This site on a DUF6894 domain-containing protein from Methylobacteriaceae poses a mixed chemical problem: exposed nonpolar side chains lie among acidic residues and arginines. A binder must cover the greasy surface without leaving charges cut off from both water and a partner.

Target sequence: MPVFFFDVCARGRLETDETGLELASAEAAYLEAYAAIPGLTAELLRAGDQAVGYSFVVTNEAERVLFEIPFHEILGRP

Starting antibody Fv: VH: EVTLKESGPALVKPTQTLTLTCTFSGFSLSTPRMLVGWIRQPPGKALEWLANITWRDKKTYNPSLKNRLTISKDTSKNQVVLTMTNMDPVDTATYYCARHMRIPFDVWGQGTMVTVSS VL: DIQMTQSPSSLSASVGDRVTITCLASEDISFLLAWYQQKPGKAPKLLIYAASTLHSGVPSRFSGSGSGTDYTLTISSLQPEDFATYYCQQFVSDPWTFGGGTKVEIK

Folding the sequences together gives this model.
Amino acid sequence: MPVFFFDVCARGRLETDETGLELASAEAAYLEAYAAIPGLTAELLRAGDQAVGYSFVVTNEAERVLFEIPFHEILGRP
Amino acid sequence: EVTLKESGPALVKPTQTLTLTCTFSGFSLSTPRMLVGWIRQPPGKALEWLANITWRDKKTYNPSLKNRLTISKDTSKNQVVLTMTNMDPVDTATYYCARHMRIPFDVWGQGTMVTVSS
Amino acid sequence: DIQMTQSPSSLSASVGDRVTITCLASEDISFLLAWYQQKPGKAPKLLIYAASTLHSGVPSRFSGSGSGTDYTLTISSLQPEDFATYYCQQFVSDPWTFGGGTKVEIK
């Protein structure tokens, strides 16, 4: 199965995911990132931060960025 | 302003090796997830992807040309170099370099025409 | 390799016409598709990425849609500066592949 990497961009600073996750497709990676956002937003709020300015930047095994999902995006898929 | 410019010979004889240099400014290939790629276009024909090189020096090649291509970078000079061996008249094309980061190939060089003939 | 099939290969249309160009992928590309415009003697110019997102500075008469294997580029009201060749490209897997192009000519 392909591996996808879930970098987190925090107001211009990118923290790269060095581990990755095996998923069936780029669409599955999108859904995985989307599903993780509520929990990560809650963690940010508990730490006194906010989700504004945060996003997932998803890449594949070739180190190519496929898409970006802002944490505040209500509808981000075409 | 982000720019890229291709340089290299306009004319190459069959069997010779082509070396093309992409010199860019306005971004660095040391930026996380930055990538520079090479694409060619034979006259009147479709675009064909050749190779990519990333900020961590990950290199990927078009499988149909893999044995003929080598890509490298010099981040301090803002350059990416493509070498293509055993040139043939069917390789006559305009060669472009382009960058990709969060938006696929959003900035392209002007292209350089390479003619392969006896 | 993911094959990208564009149709039509060429078309003629008048200024003001609605133009639709299609791109079929040989397998699911999960909305990871870009559209480029190329004028003679010039490098390609990115119009749309992620199937439907307009690149900065692109006129709103351009739009993209589709999912899975089927994608379209629409020009809602063709302008004289829009005659060009249009290419789709998938960026899901290597090798990245382009469609064969659609040449748009003005009648």
């Amino acid at each position: 199965m392909p591996v996808f990497f879930f970098d987190v961009c925090a107001r211009g600073r990118l923290e790269t995911d060095e581990t990755g996750l095996e998923l069936a497709s780029a669409e599955a990676a999108y859904l995985e990132a989307y599903a993780a956002i509520p929990g990560l937003t809650a963690e940010l709020l508990r730490a006194g931060d906010q989700a504004v300015g945060y996003s997932f930047v998803v890449t594949n095994e070739a180190e190519r960025v496929l898409f970006e999902i802002p944490f505040h995006e209500i509808l981000g898929r075409p | 302003e982000v720019t890229l410019k291709e340089s290299g010979p306009a004319l190459v004889k069959p069997t010779q090796t082509l070396t093309l240099t992409c010199t860019f400014s306005g971004f660095s290939l040391s930026t996380p997830r930055m990538l520079v790629g090479w694409i060619r276009q034979p006259p009147g024909k479709a675009l064909e992807w050749l190779a990519n090189i990333t900020w961590r020096d990950k290199k990927t090649y078009n499988p149909s040309l893999k044995n003929r291509l080598t890509i490298s970078k010099d981040t301090s000079k803002n350059q990416v170099v493509l070498t293509m061996t055993n040139m043939d008249p069917v390789d006559t094309a305009t060669y472009y370099c382009a960058r990709h980061m969060r938006i696929p190939f959003d900035v392209w060089g002007q292209g350089t025409m390479v003619t392969v003939s006896s | 390799d993911i094959q990208m099939t564009q149709s039509p290969s060429s078309l003629s249309a008048s200024v003001g016409d609605r133009v639709t160009i299609t791109c079929l992928a040989s397998e699911d590309i999960s909305f990871l598709l870009a559209w480029y415009q190329q004028k003679p003697g010039k490098a390609p110019k990115l119009l749309i990425y992620a199937a439907s997102t307009l690149h900065s500075g692109v006129p709103s008469r351009f739009s993209g849609s589709g999912s899975g294997t089927d994608y379209t580029l629409t020009i809602s009201s063709l302008q004289p500066e829009d005659f060009a060749t249009y290419y789709c490209q998938q960026f899901v897997s290597d090798p990245w592949t382009f469609g064969g192009g659609t040449k748009v000519e003005i009648k």

All structures here are computed, and every verdict on binding is a prediction drawn from them, not a measurement. Numbering runs sequentially along each chain, without an antibody scheme. Each candidate is made from the best design so far, the template, and its edits are kept only if it outperforms that template.

## Light D94W

Light Asp94 forms a salt bridge with target Arg64. Can tryptophan take its place?

The candidate underperforms badly in silico, with no reliable binding pose. Losing the charge pair while adding a bulky ring is the likely cause.

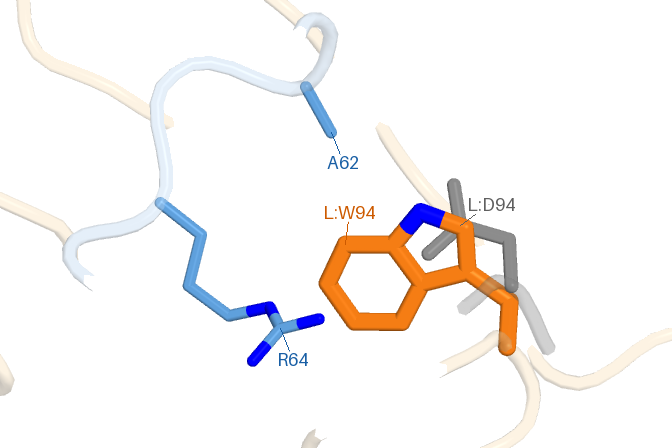
Light D94W beside target Ala62 and Arg64, with the old side chain gray, the new one orange and target residues blue. Only one of the repeated predictions is pictured each time, with dashes for its possible hydrogen bonds; the text goes by what most predictions agree on, which may be fewer bonds.

## Light F91Y

Light Phe91 rests against target Leu66. What does adding a hydroxyl do?

This candidate outperforms the start in silico and becomes the template. Tyr91 trades that packing for a backbone hydrogen bond to target Arg64, so the benefit may come from how the loop sits.

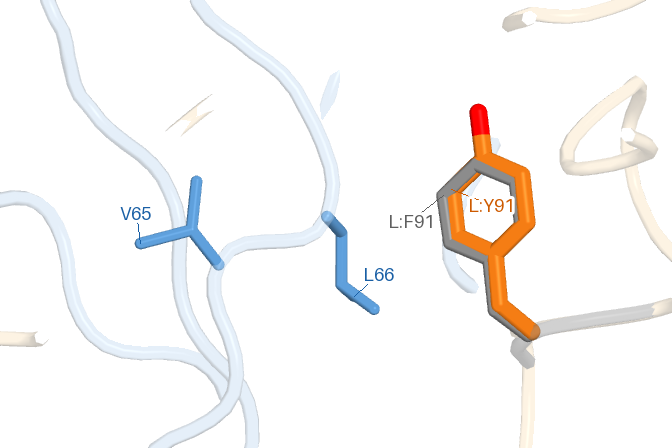
Light F91Y near target Val65 and Leu66.

## Heavy R33H + R56N

Heavy Arg33 pairs with target Asp7, hydrogen-bonds to Thr59 and touches Leu14 and Val65; heavy Arg56 pairs with target Glu18. How do shorter polar residues fare?

Together they underperform in silico. His33 hydrogen-bonds to Asp7 and Asn56 to target Glu63, but heavy Thr54 and Trp55 lose their contacts. Less positive charge probably suits this acidic patch poorly, though neither edit is isolated.

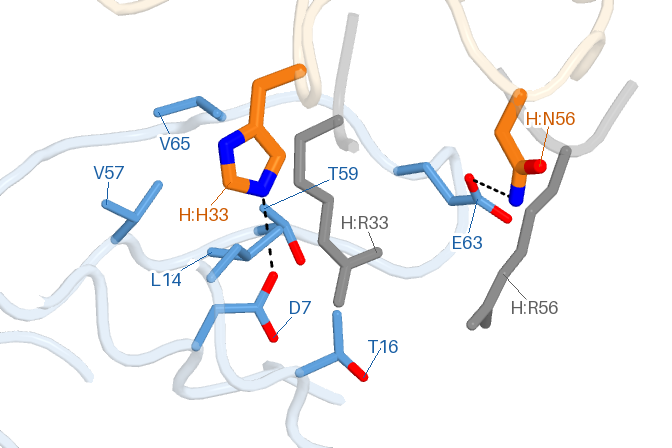
Heavy R33H + R56N with target Asp7, Leu14 and Glu63.

## Heavy R102Y

Heavy Arg102 touches target Cys9 and Val57 and forms a salt bridge with Glu68. Does a ring change the result?

The candidate ties in silico. Tyr102 lies against target Val57, Val65 and Glu68, perhaps offsetting the loss of both the salt bridge and light Tyr91's backbone bond.

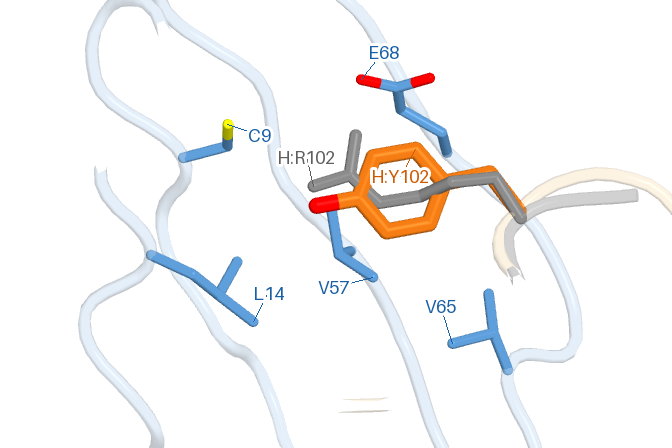
Heavy R102Y among target Val57, Val65 and Glu68.

## Heavy R33Q + light S30K

Heavy Arg33 pairs with target Asp7, while light Ser30 touches target Ala26 and Glu27. What if one gives up a positive charge and the other gains one?

In silico, the pair underperforms by a wide margin. No dependable pose emerges, so the contacts cannot assign the blame.

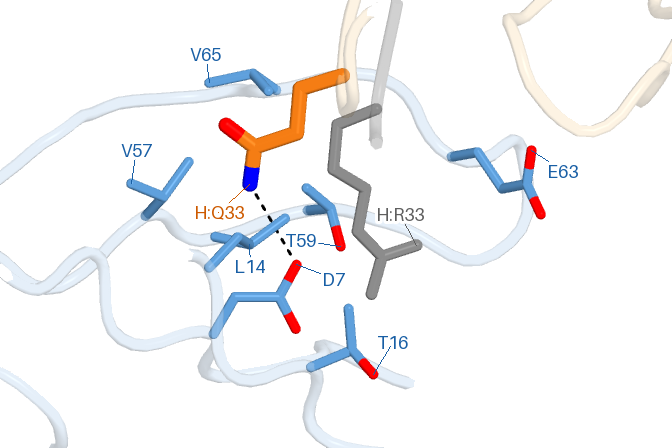
Heavy R33Q near target Asp7, Leu14 and Thr59.

## Heavy R56H

Heavy Arg56 reaches target Glu18 through a salt bridge. Will histidine serve?

It underperforms in silico. His56 touches and hydrogen-bonds to target Glu63 instead, suggesting that arginine's reach and charge matter here.

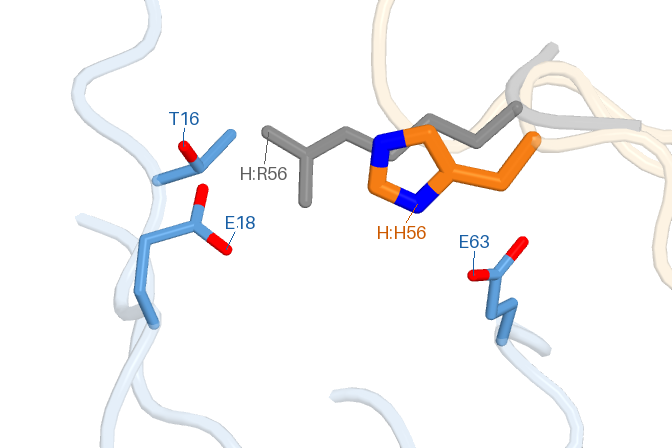
Heavy R56H with target Thr16, Glu18 and Glu63.

## Heavy W55R

Heavy Trp55 leans on target Thr16. What does another arginine in this loop do?

The candidate underperforms severely in silico and cannot be placed reliably on the target. The broad ring may supply packing or loop support that arginine cannot.

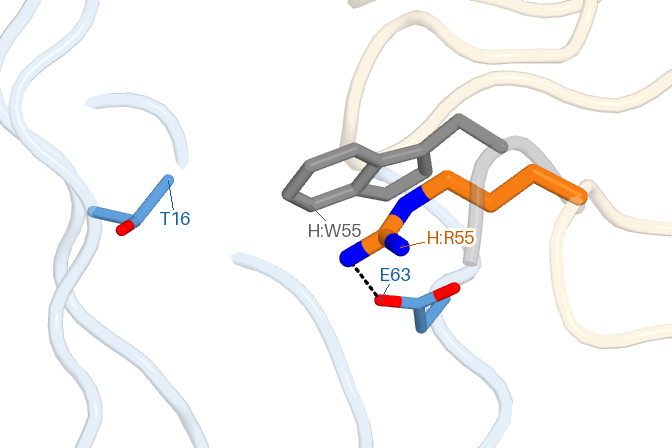
Heavy W55R beside target Thr16 and Glu63.

## Light Y91Q + W96Q

Light Tyr91 makes a backbone hydrogen bond to target Arg64, and light Trp96 presses against the same arginine. What happens when both become glutamine?

The candidate outperforms the template by far in silico, and both edits carry forward. Gln91 keeps the bond and Gln96 the packing, so the contacts do not explain the gain. Smaller polar side chains may accommodate Arg64 more comfortably.

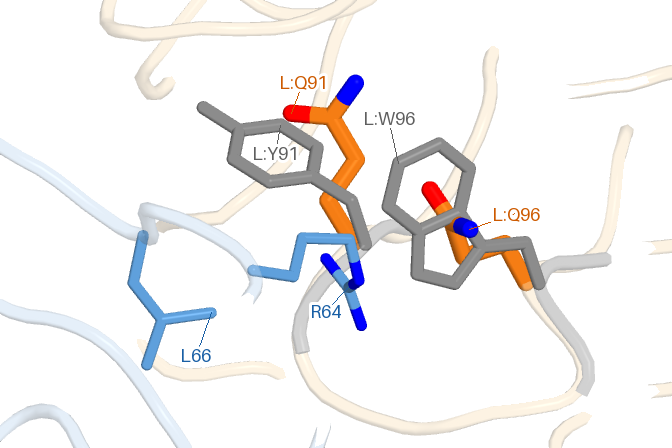
Light Y91Q + W96Q around target Arg64 and Leu66.

## Heavy R33V + W55K

Heavy Arg33 still pairs with target Asp7, and heavy Trp55 touches target Thr16. Can valine and lysine stand in?

They underperform in silico. Val33 touches target Leu14 and Val65 but cannot bond to Asp7, and Lys55 finds no lasting partner. These losses apparently outweigh new contacts from heavy Pro32 to target Leu14 and heavy Arg56 to target Glu63.

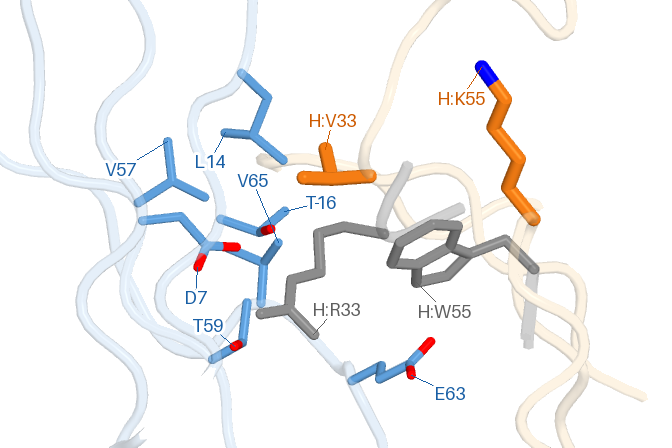
Heavy R33V + W55K with target Asp7, Leu14, Thr16 and Val65.

## Heavy R33H + M101G

Heavy Arg33 contacts target Asp7, Leu14, Thr59 and Val65, whereas heavy Met101 only grazes Val65. What comes of shrinking both?

The pair outperforms in silico, giving a new template. His33 hydrogen-bonds to Asp7 and touches target Val57 and Val65; Gly101 remains marginal. Heavy Pro32 and Trp55 meet Leu14, and heavy Arg56 adds a salt bridge to target Glu63, although Trp55 leaves target Thr16 and heavy His100 loses its bond to Val65's backbone. The loops may settle better, but neither edit earns the credit alone.

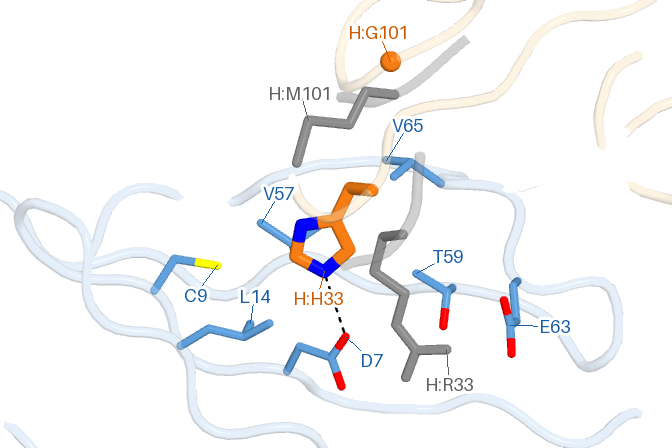
Heavy R33H + M101G with target Asp7, Leu14, Val57 and Val65.

## Heavy H100Y + light F31D

Heavy His100 touches target Arg64; light Phe31 nestles against target Tyr30, Phe67 and Arg77. How do tyrosine and aspartate compare?

In silico, the result is about level. Tyr100 hydrogen-bonds to Arg64 and the backbone of target Val65, while Asp31 holds no stable contact. A gain and a loss may cancel.

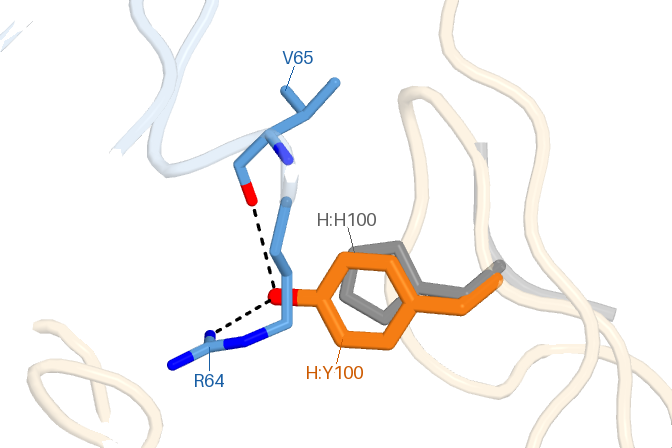
Heavy H100Y beside target Arg64 and Val65.

## Heavy K58T + light Q91E

Heavy Lys58 lies along target Ala62 and Glu63, and light Gln91 has its backbone bond to target Arg64. Does shifting both toward negative charge matter?

The candidate roughly matches the template in silico. Thr58 adds a hydrogen bond to Glu63 and Glu91 a salt bridge to Arg64, which may merely repay the cost of shedding water.

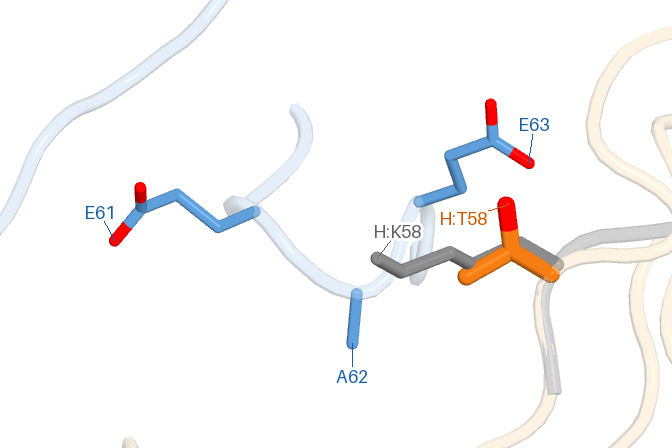
Heavy K58T near target Glu61, Ala62 and Glu63.

## Heavy H100A + light T53M

Heavy His100 rests on target Arg64, while light Thr53 has no regular partner. What do alanine and methionine bring?

Little changes in silico. Neither new residue keeps contact with the target, which suggests that His100's packing contributes little.

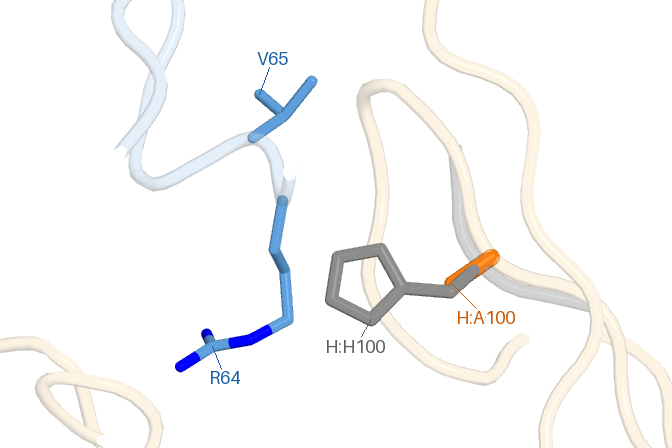
Heavy H100A with target Arg64 and Val65.

## Heavy R102L + light D94Q

Heavy Arg102 pairs with target Glu68; light Asp94 pairs with target Arg64 and hydrogen-bonds to Asn60. What follows from neutralizing both?

The candidate greatly underperforms in silico, and its pose is uncertain. Since tyrosine is tolerated at heavy 102 and light D94W fares poorly alone, losing Asp94 is the likelier cause, though unproven.

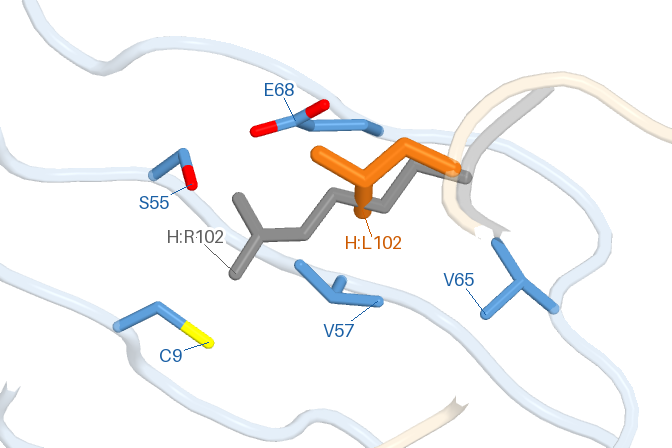
Heavy R102L, overlaid on the template's pose, near target Cys9, Val57 and Glu68.

## Heavy H100Y + light Q91Y

Heavy His100 and light Gln91 both meet target Arg64. What does tyrosine at each position do?

The outcome in silico is a draw. Tyr100 again bonds to target Arg64 and Val65, and Tyr91 retains the backbone bond. That bond needs no particular side chain, which may explain the tolerance at light 91.

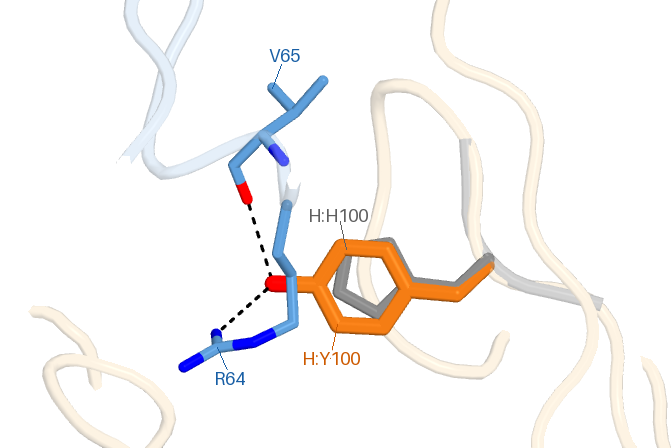
Heavy H100Y near target Arg64 and Val65.

## Heavy R56Q + light F31S

Heavy Arg56 bridges target Glu18 and Glu63, while light Phe31 covers target Tyr30, Phe67 and Arg77. How do neutral polar replacements fare?

They underperform sharply in silico, leaving no trustworthy pose. Losing Arg56's charge fits the other results at that position, though removing the ring may contribute.

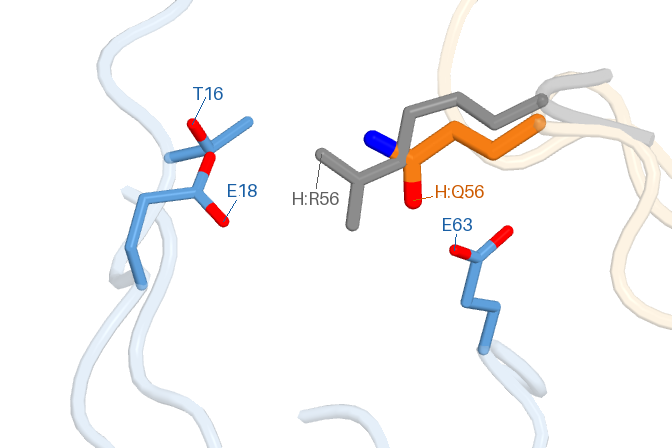
Heavy R56Q, overlaid on the template's pose, with target Thr16, Glu18 and Glu63.

## Heavy R102K + light L32F

Heavy Arg102 contacts target Cys9, Val57 and Glu68; light Leu32 touches target Ala26 and Leu66. Do chemically similar replacements make a difference?

The candidate runs about even in silico. Lys102 keeps the Glu68 salt bridge and Phe32 adds target Phe67. Lost packing on Cys9 and Val57, and light Ser30's departure from target Ala26 and Glu27, may balance that gain.

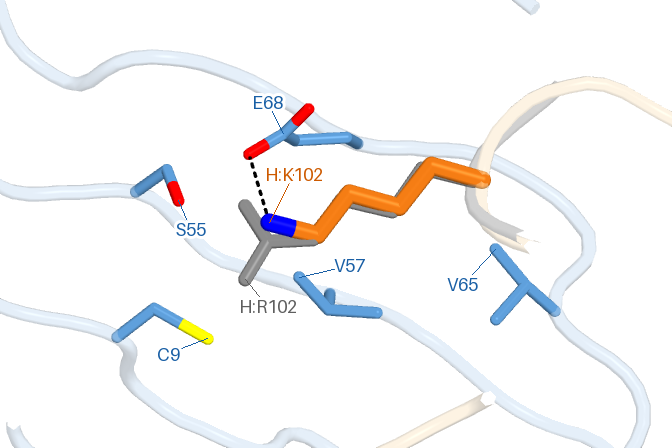
Heavy R102K among target Cys9, Val57 and Glu68.

## What the predictions favor

The best design carries heavy R33H + M101G and light F91Q + W96Q relative to the start, which it far outperforms in silico.

Its sequence: VH: EVTLKESGPALVKPTQTLTLTCTFSGFSLSTPHMLVGWIRQPPGKALEWLANITWRDKKTYNPSLKNRLTISKDTSKNQVVLTMTNMDPVDTATYYCARHGRIPFDVWGQGTMVTVSS VL: DIQMTQSPSSLSASVGDRVTITCLASEDISFLLAWYQQKPGKAPKLLIYAASTLHSGVPSRFSGSGSGTDYTLTISSLQPEDFATYYCQQQVSDPQTFGGGTKVEIK

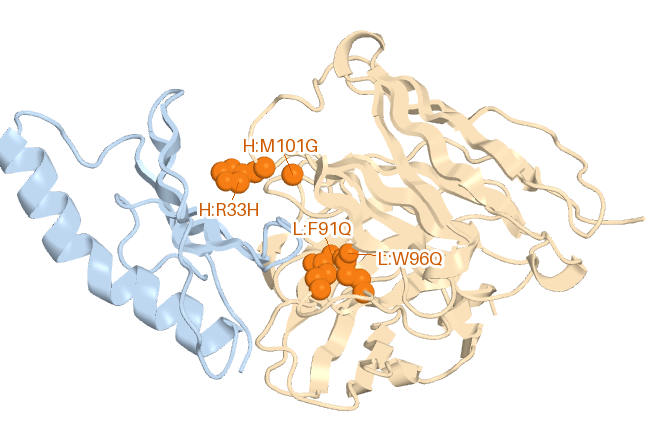
The final complex, with the target pale blue, the binder pale orange and side chains that differ from the start as orange spheres.

Around target Arg64, the predictions favor aspartate at light 94 and the glutamine pair at light 91 and 96, although 91 accepts other residues in combination. Facing target Glu18 and Glu63, they favor a long, positive arginine at heavy 56, with tryptophan at heavy 55 for packing. Heavy 33 does best as a partner for target Asp7, with histidine preferred when heavy Gly101 accompanies it. Light Phe31 covers the target's aromatic patch, though its value is never isolated.

Heavy 58, 100 and 102 appear more tolerant, and extra bonds alone do not ensure better predicted binding. Avoid removing the charge at light 94 or heavy 56, or replacing the ring of heavy Trp55 with a basic side chain.